Interviewer: The target is cingulin from Streptococcus sanguinis, with this sequence: MLDRKERQKLDDAHDLRLKQFFRAEVILDSRMEEFEQHSHGLMEKVMEAFRAVPDASASPYLYKLEENLHDYRKEYNGMIDDILEQRYHENRSYYQKLDEK

The starting nanobody is: QVQLVESGGGSVQAGGSLRLSCAASGTTLFILAMGWFRQAPGKEREGVAALFTDDGETYYADSVKGRFTVSLDNAKNTVYLQMNSLKPEDTALYYCAAGPLFVGDLLSPDEYEYWGQGTQVTVSA

Folding the sequences together gives this model.
């Protein structure tokens, strides 16, 4: 069905795509974690700054920071789900190509 | 969500230079690849130049190697395409593209989720 060179090309392409999905997952995890830590740090700094200003409220700024963090977490979750779905389709496509003819 | 806005297109004589810019906004933290594509009338959209946003590794179509340079300003989430030694064959509508997911061929338009509206480049003989 496939000769040795054709099979090797198919396997190499499959392996590369799987490595690329893993690379994307690792990068996204790292960026989301750093962003969460940065966002919580900003919230703490806002709360500290407003302790010295009794006539002002921190709540509008804290709300915006939390909303932004929520939006990023939702996007991150969607991208992780997309990676898992694409990995599933890549594996399925690969095994279908092995079985053709 | 990501929005892409291209600028810098225009008309130039053969041998001239142009620099295209593409500013990304929105949830740009998760953009893993950015690239430039072009489409001439009656032809399919083709990849011109692209890069990974994490390490800046670049890829070019054979037709533009040595003449075009793609680069990224991470601080501004802006990708540039420096086009030198322009030829009439480079005339096209140039698109910026960005992908939140990595895939195997950065010069394939099928791999990109987000697209700009395009900027026209016209090179006269």
């Amino acid at each position: 069905m496939l000769d040795r060179k054709e099979r090797q090309k198919l396997d190499d392409a499959h392996d590369l795509r799987l490595k690329q999905f893993f690379r994307a997952e690792v990068i996204l995890d790292s960026r989301m974690e750093e962003f969460e830590q940065h966002s919580h740090g900003l919230m703490e700094k806002v709360m500290e700054a407003f302790r010295a200003v009794p006539d002002a409220s921190a709540s509008p700024y804290l709300y915006k920071l939390e909303e932004n963090l929520h939006d990023y977490r939702k996007e991150y979750n969607g991208m992780i789900d997309d990676i898992l779905e694409q990995r599933y389709h890549e594996n399925r496509s690969y095994y279908q190509k092995l079985d053709e003819k | 969500q990501v929005q892409l806005v291209e600028s810098g297109g225009g008309s130039v004589q053969a041998g001239g230079s142009l620099r295209l810019s593409c500013a990304a906004s929105g949830t740009t933290l998760f953009i893993l690849a950015m690239g430039w594509f072009r489409q001439a009338p009656g032809k399919e959209r083709e990849g011109v130049a692209a890069l990974f946003t994490d390490d800046g590794e670049t890829y070019y179509a054979d037709s533009v190697k040595g003449r075009f340079t793609v680069s990224l300003d991470n601080a501004k989430n802006t990708v540039y395409l420096q086009m030198n030694s322009l030829k009439p064959e480079d005339t096209a509508l140039y698109y910026c593209a960005a992908g939140p997911l990595f895939v195997g061929d950065l010069l394939s338009p099928d791999e990109y989720e987000y697209w700009g509206q395009g900027t026209q480049v016209t090179v006269s003989a």

All structures and binding outcomes here are computed predictions, not measurements.

Round one, numbering each chain sequentially, changes the binder by Phe30→Gly/Leu32→Phe/Phe102→Ser. What happens?

Designer: In CDR1, Phe30 lies against target Leu28, Met32, Tyr72, Glu75, Tyr76 and Met79, and Leu32 against target Ala24, Ile27 and Leu28. Phe102 in CDR3 grazes target Gln20, Phe21 and Ala24. The variant ranks worse and cannot be placed reliably, so the starting design stays. Losing the Phe30 ring may hurt, but the three effects cannot be separated.

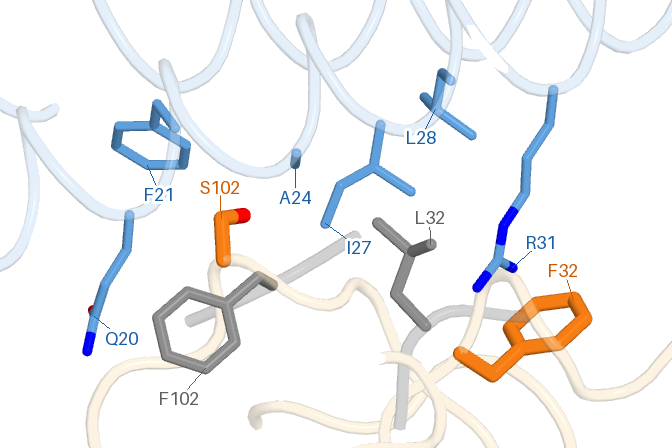
Phe102→Ser and Leu32→Phe overlaid on the earlier pose, with old side chains gray, new ones orange, and target residues including Phe21, Ala24 and Leu28 blue. The close-ups each come from a single predicted structure, whose polar contacts are dashed; only those that persist from model to model count as bonds in the text.

Interviewer: What about Phe30→Ile/Ile31→Val/Leu32→Asn?

Designer: This changes the same two CDR1 positions plus Ile31, which has a backbone hydrogen bond to target Arg31. It is a poorer predicted binder and is dropped. Its pose is uncertain, though a smaller, more polar set of side chains plausibly covers the target's nonpolar surface less well.

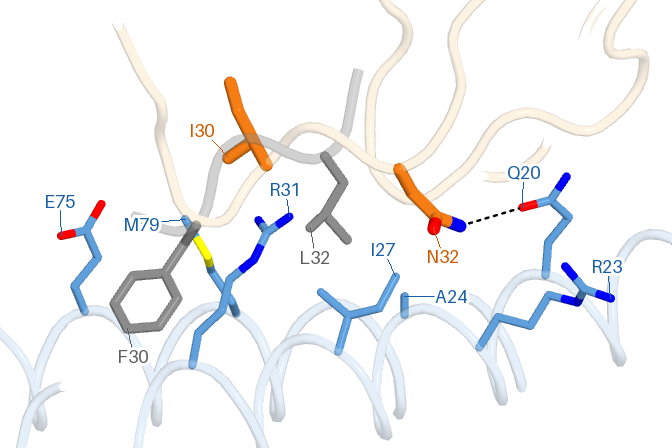
Phe30→Ile and Leu32→Asn, with target residues including Ala24, Ile27 and Met79.

Interviewer: And Leu29→Val alone?

Designer: Leu29 in CDR1 rests against target Arg31, Phe35 and Tyr72, with a backbone hydrogen bond to that arginine. The modelled interaction gets weaker, so leucine stays. No dependable pose emerges, but valine is one carbon smaller and may fail to fill the space beside the aromatic rings.

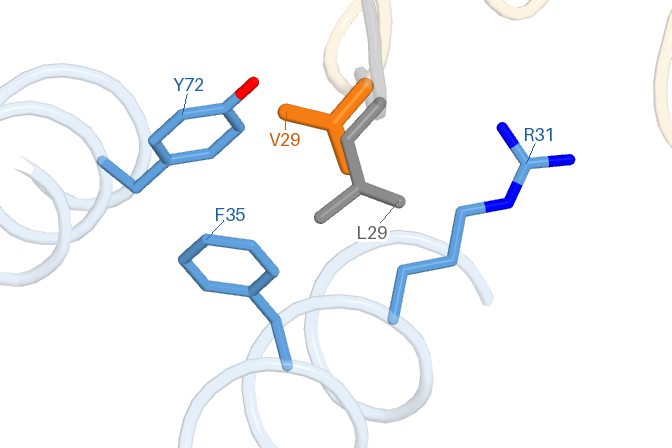
Leu29→Val overlaid on the earlier pose, beside target Arg31, Phe35 and Tyr72.

Interviewer: How does Leu29→Ile fare?

Designer: It replaces the same leucine, beside target Arg31, Phe35 and Tyr72. The design ranks far better and becomes the current lead. Isoleucine keeps those contacts and the backbone bond, while binder Thr27 gains a hydrogen bond to target Glu75. Since isoleucine has leucine's volume but branches nearer the backbone, it may fill the same space while settling the loop differently.

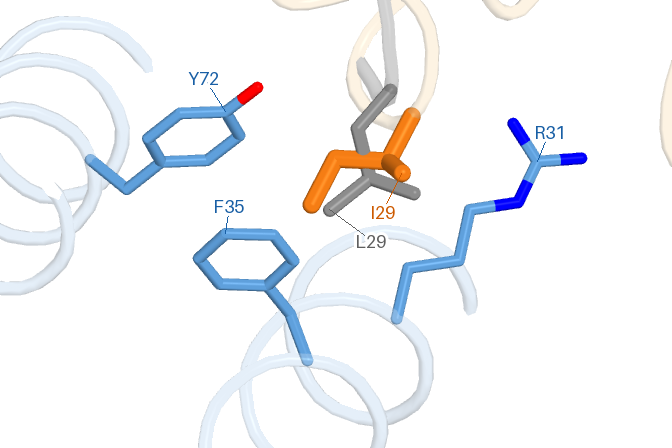
Leu29→Ile with target Arg31, Phe35 and Tyr72.

Interviewer: Round five is Val103→Ile. What does that do?

Designer: Val103 in CDR3 touches target Arg17, Gln20 and Phe21. The ranking is about the same, so the swap is not kept. Isoleucine retains Arg17 and Phe21 but loses Gln20, and binder Phe102 picks up target Gln86. These small changes may offset each other.

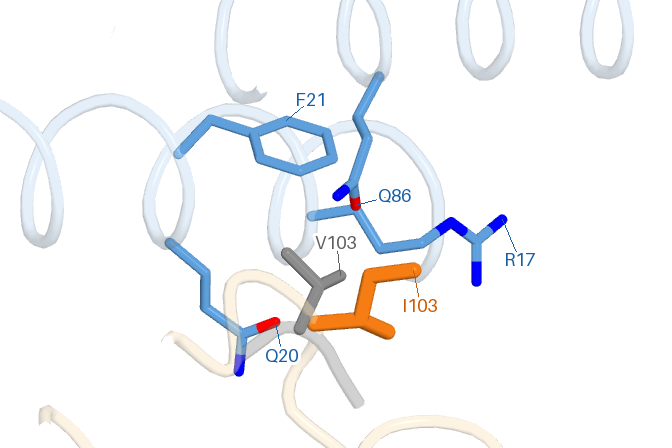
Val103→Ile with target Arg17, Gln20, Phe21 and Gln86.

Interviewer: What comes of Ile31→Val by itself?

Designer: Ile31 meets target Arg31 through a backbone hydrogen bond. With valine the design is more likely to bind, by the model, and the current lead now carries Ile29 and Val31. The bond is unchanged, so the contacts do not explain the gain. This swap was also part of round two, which shows how a poor combination can contain a useful change.

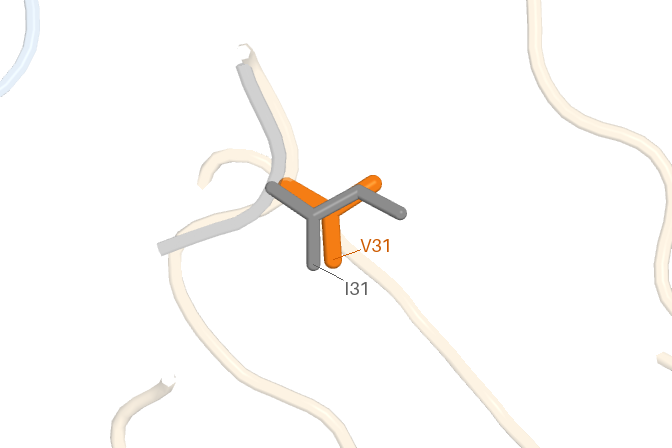
Ile31→Val, with no target residue close enough to be drawn.

Interviewer: Next is Thr27→Arg/Leu32→Val/Thr53→Asp. How does it compare?

Designer: In the current lead, Thr27 touches target Tyr72 and hydrogen-bonds to Glu75, while Leu32 meets target Ala24 and Leu28. Thr53 in CDR2 has backbone and side-chain hydrogen bonds to target Arg31. The variant is expected to be a much weaker binder and is set aside.

Yet Arg27 forms a salt bridge with target Glu75, Asp53 forms one with target Arg31, and Val32 adds target Ile27. Among other shifts, binder Asp55 loses its salt bridge to target Arg23, and binder Phe102 leaves target Met79. New charge pairs apparently need not improve an interface, though no single swap can be blamed.

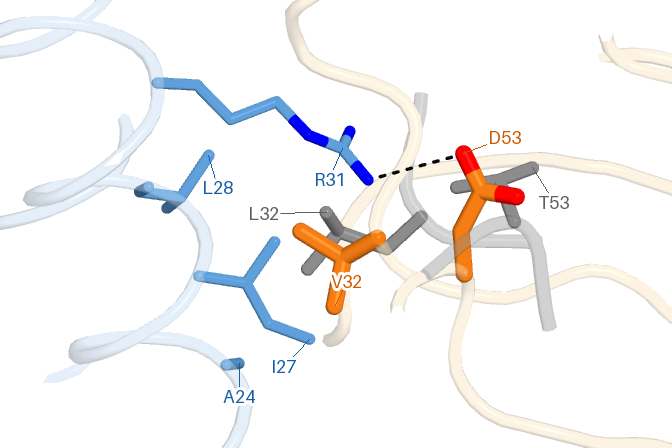
Leu32→Val and Thr53→Asp with target Ala24, Ile27, Leu28 and Arg31.

Interviewer: And Ile29→Phe/Val31→Ile/Phe102→Leu?

Designer: Ile29 sits against target Arg31, Phe35 and Tyr72, and Val31 bonds to that arginine. Phe102 by now nestles among target Phe21, Ala24, Met79, Asp82 and Ile83. This combination ranks far worse and is discarded, with no trustworthy pose. It undoes the favorable Val31 swap and resizes two contact residues, any of which could contribute.

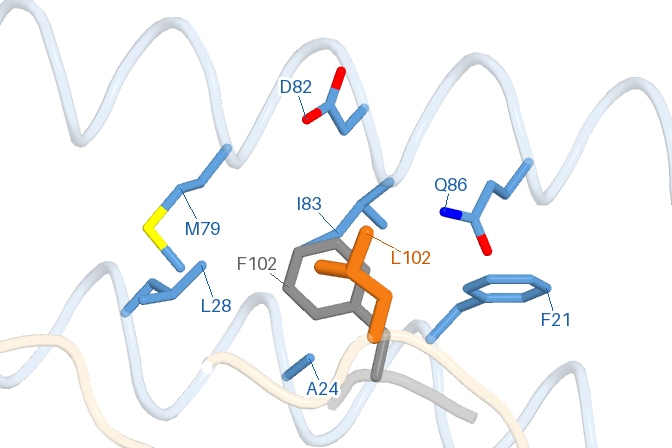
Phe102→Leu among target residues including Phe21, Met79 and Ile83.

Interviewer: What does Thr27→Arg do alone?

Designer: The threonine contacts target Tyr72 and hydrogen-bonds to Glu75. Predicted binding is essentially unchanged, and threonine stays. Arginine makes a salt bridge with Glu75, but binder Gln1 loses its backbone bond to that glutamate, and binder Phe30 loses target Leu28 and Met32. It looks like an even trade, and suggests that this swap alone does not account for round seven.

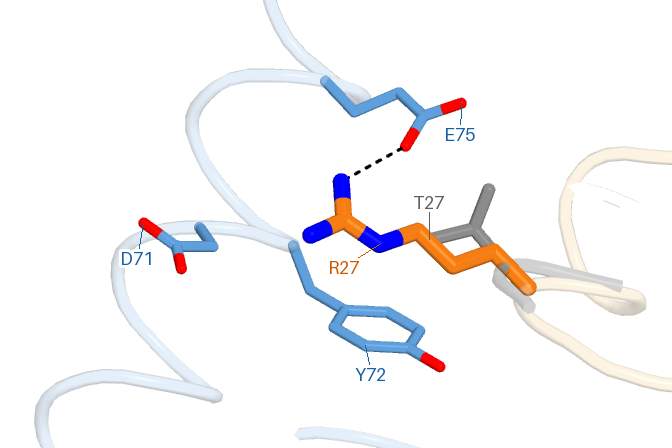
Thr27→Arg with target Asp71, Tyr72 and Glu75.

Interviewer: Round ten is Asp54→Tyr. What is the result?

Designer: Asp54 in CDR2 forms a salt bridge with target Arg23 and touches Ile27. The modelled interaction gets much weaker, leaving the current lead in place. The variant has no reliable placement, but in this setting removing the charge pair probably costs more than the ring returns.

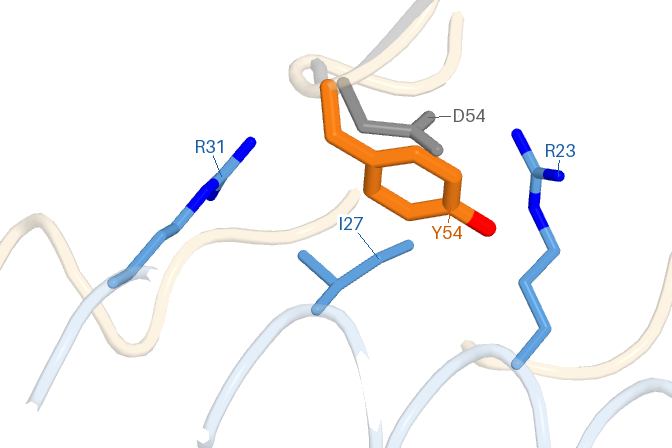
Asp54→Tyr overlaid on the earlier pose, near target Arg23, Ile27 and Arg31.

Interviewer: How about Phe30→Tyr/Thr53→Ser/Val103→Ile?

Designer: Phe30 occupies the patch around target Tyr76 and Met79, Thr53 bonds to target Arg31, and Val103 meets target Arg17, Gln20 and Phe21. The result is a far poorer predicted binder, which is not kept. Its geometry is unresolved. Ile103 was neutral alone, so suspicion falls on the added hydroxyl in a largely nonpolar patch, the methyl lost at 53, or the combination.

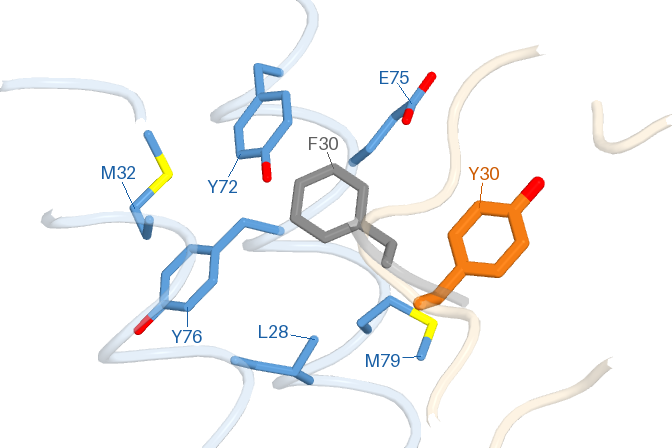
Phe30→Tyr among target residues including Leu28, Tyr72, Tyr76 and Met79.

Interviewer: What happens with Asp54→Ser?

Designer: Again this replaces the aspartate beside target Arg23 and Ile27. By the model, the variant is far less likely to bind, so aspartate stays. There is no clear pose to inspect, but serine lacks the charge and offers little surface to compensate, which may explain the drop.

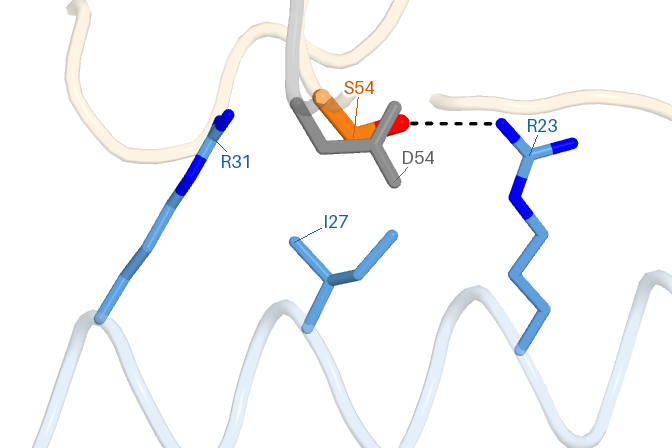
Asp54→Ser with target Arg23, Ile27 and Arg31.

Interviewer: And Ile29→Phe on its own?

Designer: Ile29 fills the space by target Arg31, Phe35 and Tyr72. Phenylalanine ranks far worse and is rejected, with its contacts uncertain. Taken with valine and leucine, this suggests a site selective for both size and shape, where a rigid ring is too bulky.

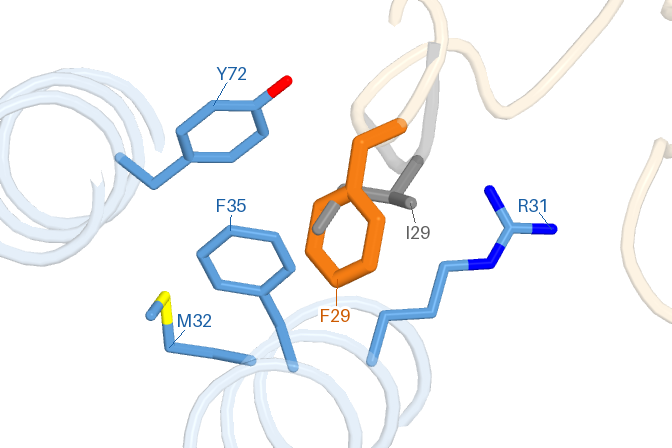
Ile29→Phe with target Arg31, Met32, Phe35 and Tyr72.

Interviewer: Where does Val31→Pro land?

Designer: Val31 supplies a backbone hydrogen bond to target Arg31. A much weaker binder is expected, and valine stays. The complex cannot be modelled with confidence. Proline removes the backbone NH and restricts the chain's angles, so it may distort a loop that carries several contacts.

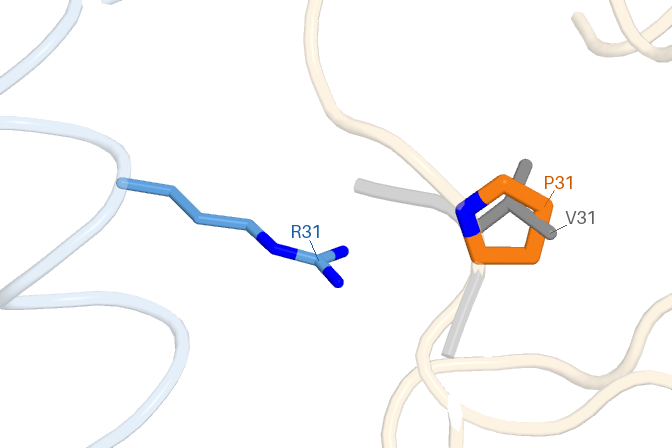
Val31→Pro beside target Arg31.

Interviewer: Round fifteen is Phe30→Arg. What changes?

Designer: The ring contacts target Leu28, Met32, Tyr72, Glu75, Tyr76 and Met79. The modelled interaction becomes far weaker, so the swap is dropped. Arginine makes a salt bridge with Glu75 but otherwise keeps only Met79. Binder Ile29 gains target Leu28, Tyr76 and Met79, while binder Thr27 loses target Tyr72 and its hydrogen bond to Glu75. The loop appears to shift, and a charge pair seems a poor substitute for broad aromatic packing.

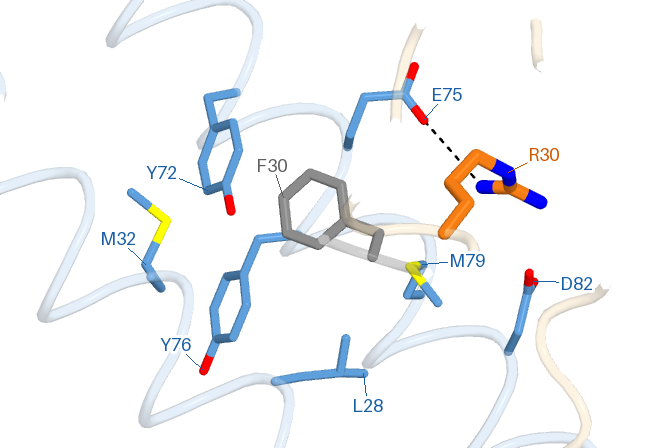
Phe30→Arg with target residues including Tyr72, Glu75, Tyr76 and Met79.

Interviewer: What about Val31→Asp?

Designer: The valine's contact is still that backbone bond to target Arg31. This is a much poorer predicted binder, and the current lead stands. No credible pose is available. A nearby arginine does not guarantee a salt bridge, and the variants at 31 suggest that this side chain mainly supports the loop's shape.

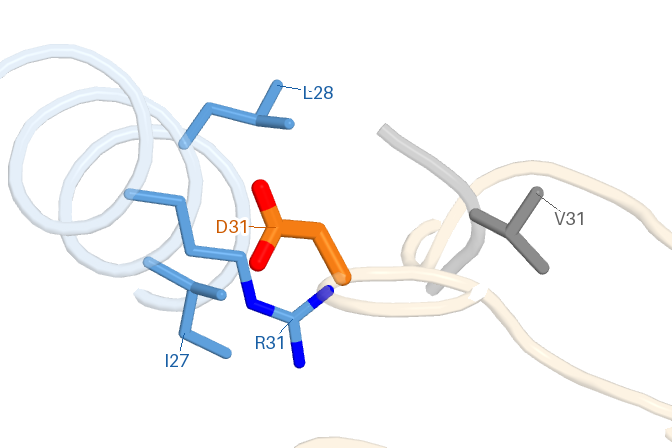
Val31→Asp overlaid on the earlier pose, with target Ile27, Leu28 and Arg31.

Interviewer: How does Asp54→Tyr/Pro100→Lys/Val103→Ile fare?

Designer: Asp54 pairs with target Arg23 and touches Ile27. In CDR3, Pro100 meets target Met79, and Val103 meets target Arg17, Gln20 and Phe21. The design ranks better and becomes the current lead with all three swaps.

Tyr54 lies along target Gln20, Arg23, Ala24 and Ile27. Lys100 keeps target Met79 and adds a salt bridge to Glu75, while Ile103 touches target Arg17 and Phe21. Binder Leu32 gains Met79, and binder Gln1 and Thr27 lose their bonds to Glu75. Tyr54 alone was far worse and Ile103 neutral, so the swaps seem to depend on each other. Lysine may support a pose that suits the tyrosine, but it is never tested alone.

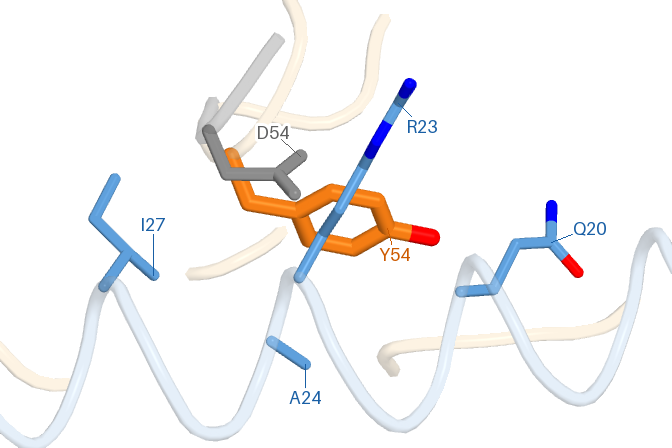
Asp54→Tyr, with the old binder overlaid on the new pose, beside target Gln20, Arg23, Ala24 and Ile27.

Interviewer: And Phe102→Gly?

Designer: Phe102 now lies among target Phe21, Ala24, Asp82, Ile83 and Gln86. The variant is much less likely to bind, by the model, so phenylalanine stays. Glycine only brushes target Gln20. Binder Leu32 and Leu101 pick up target Ala24 and Ile83 respectively, but binder Tyr54 loses target Gln20 and Ala24. The ring probably bridges the target's helices and helps position its neighbors.

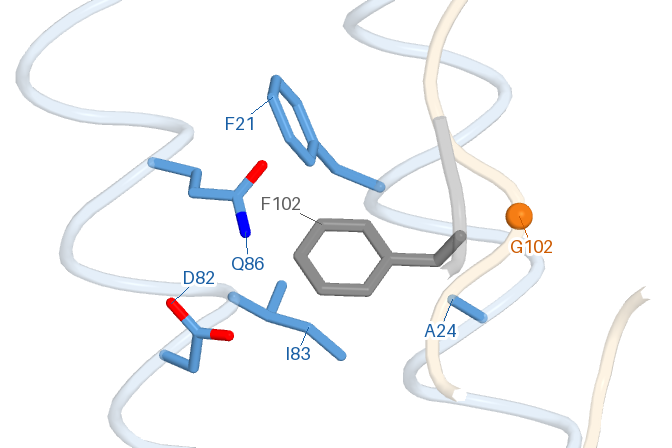
Phe102→Gly with target Phe21, Ala24, Asp82, Ile83 and Gln86.

Interviewer: Which design comes out best overall?

Designer: The one from round seventeen, carrying Leu29→Ile/Ile31→Val/Asp54→Tyr/Pro100→Lys/Val103→Ile. It ranks far better than the start, and its interface is confidently predicted.

Its sequence is: QVQLVESGGGSVQAGGSLRLSCAASGTTIFVLAMGWFRQAPGKEREGVAALFTYDGETYYADSVKGRFTVSLDNAKNTVYLQMNSLKPEDTALYYCAAGKLFIGDLLSPDEYEYWGQGTQVTVSA

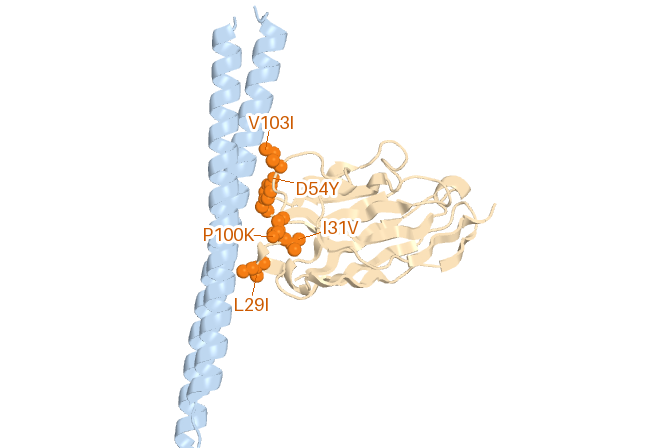
The whole final complex, with the target pale blue, the binder pale orange, and side chains that differ from the start as orange spheres.

Interviewer: So what does this target want from a binder?

Designer: The predictions favor well-fitted nonpolar side chains against its helices. That means phenylalanine at binder position 30, against target Tyr72, Tyr76 and Met79, and another at 102, between target Phe21 and Ile83. Isoleucine suits 29, beside target Phe35, and valine suits 31. Leucine is retained at 32, although its alternatives appear only in combinations, and 103 accepts valine or isoleucine.

Around that core, the favored design hydrogen-bonds to target Arg31 through binder positions 29, 31 and 53. It also pairs binder Asp55 with target Arg23, and binder Lys100 with target Glu75. At 54, aspartate is preferred over either single swap, and tyrosine is favored only in the company of Lys100 and Ile103.

The predictions argue against removing either phenylalanine ring, putting valine or phenylalanine at 29, placing proline or aspartate at 31, and gaining a salt bridge at the expense of broad nonpolar contact.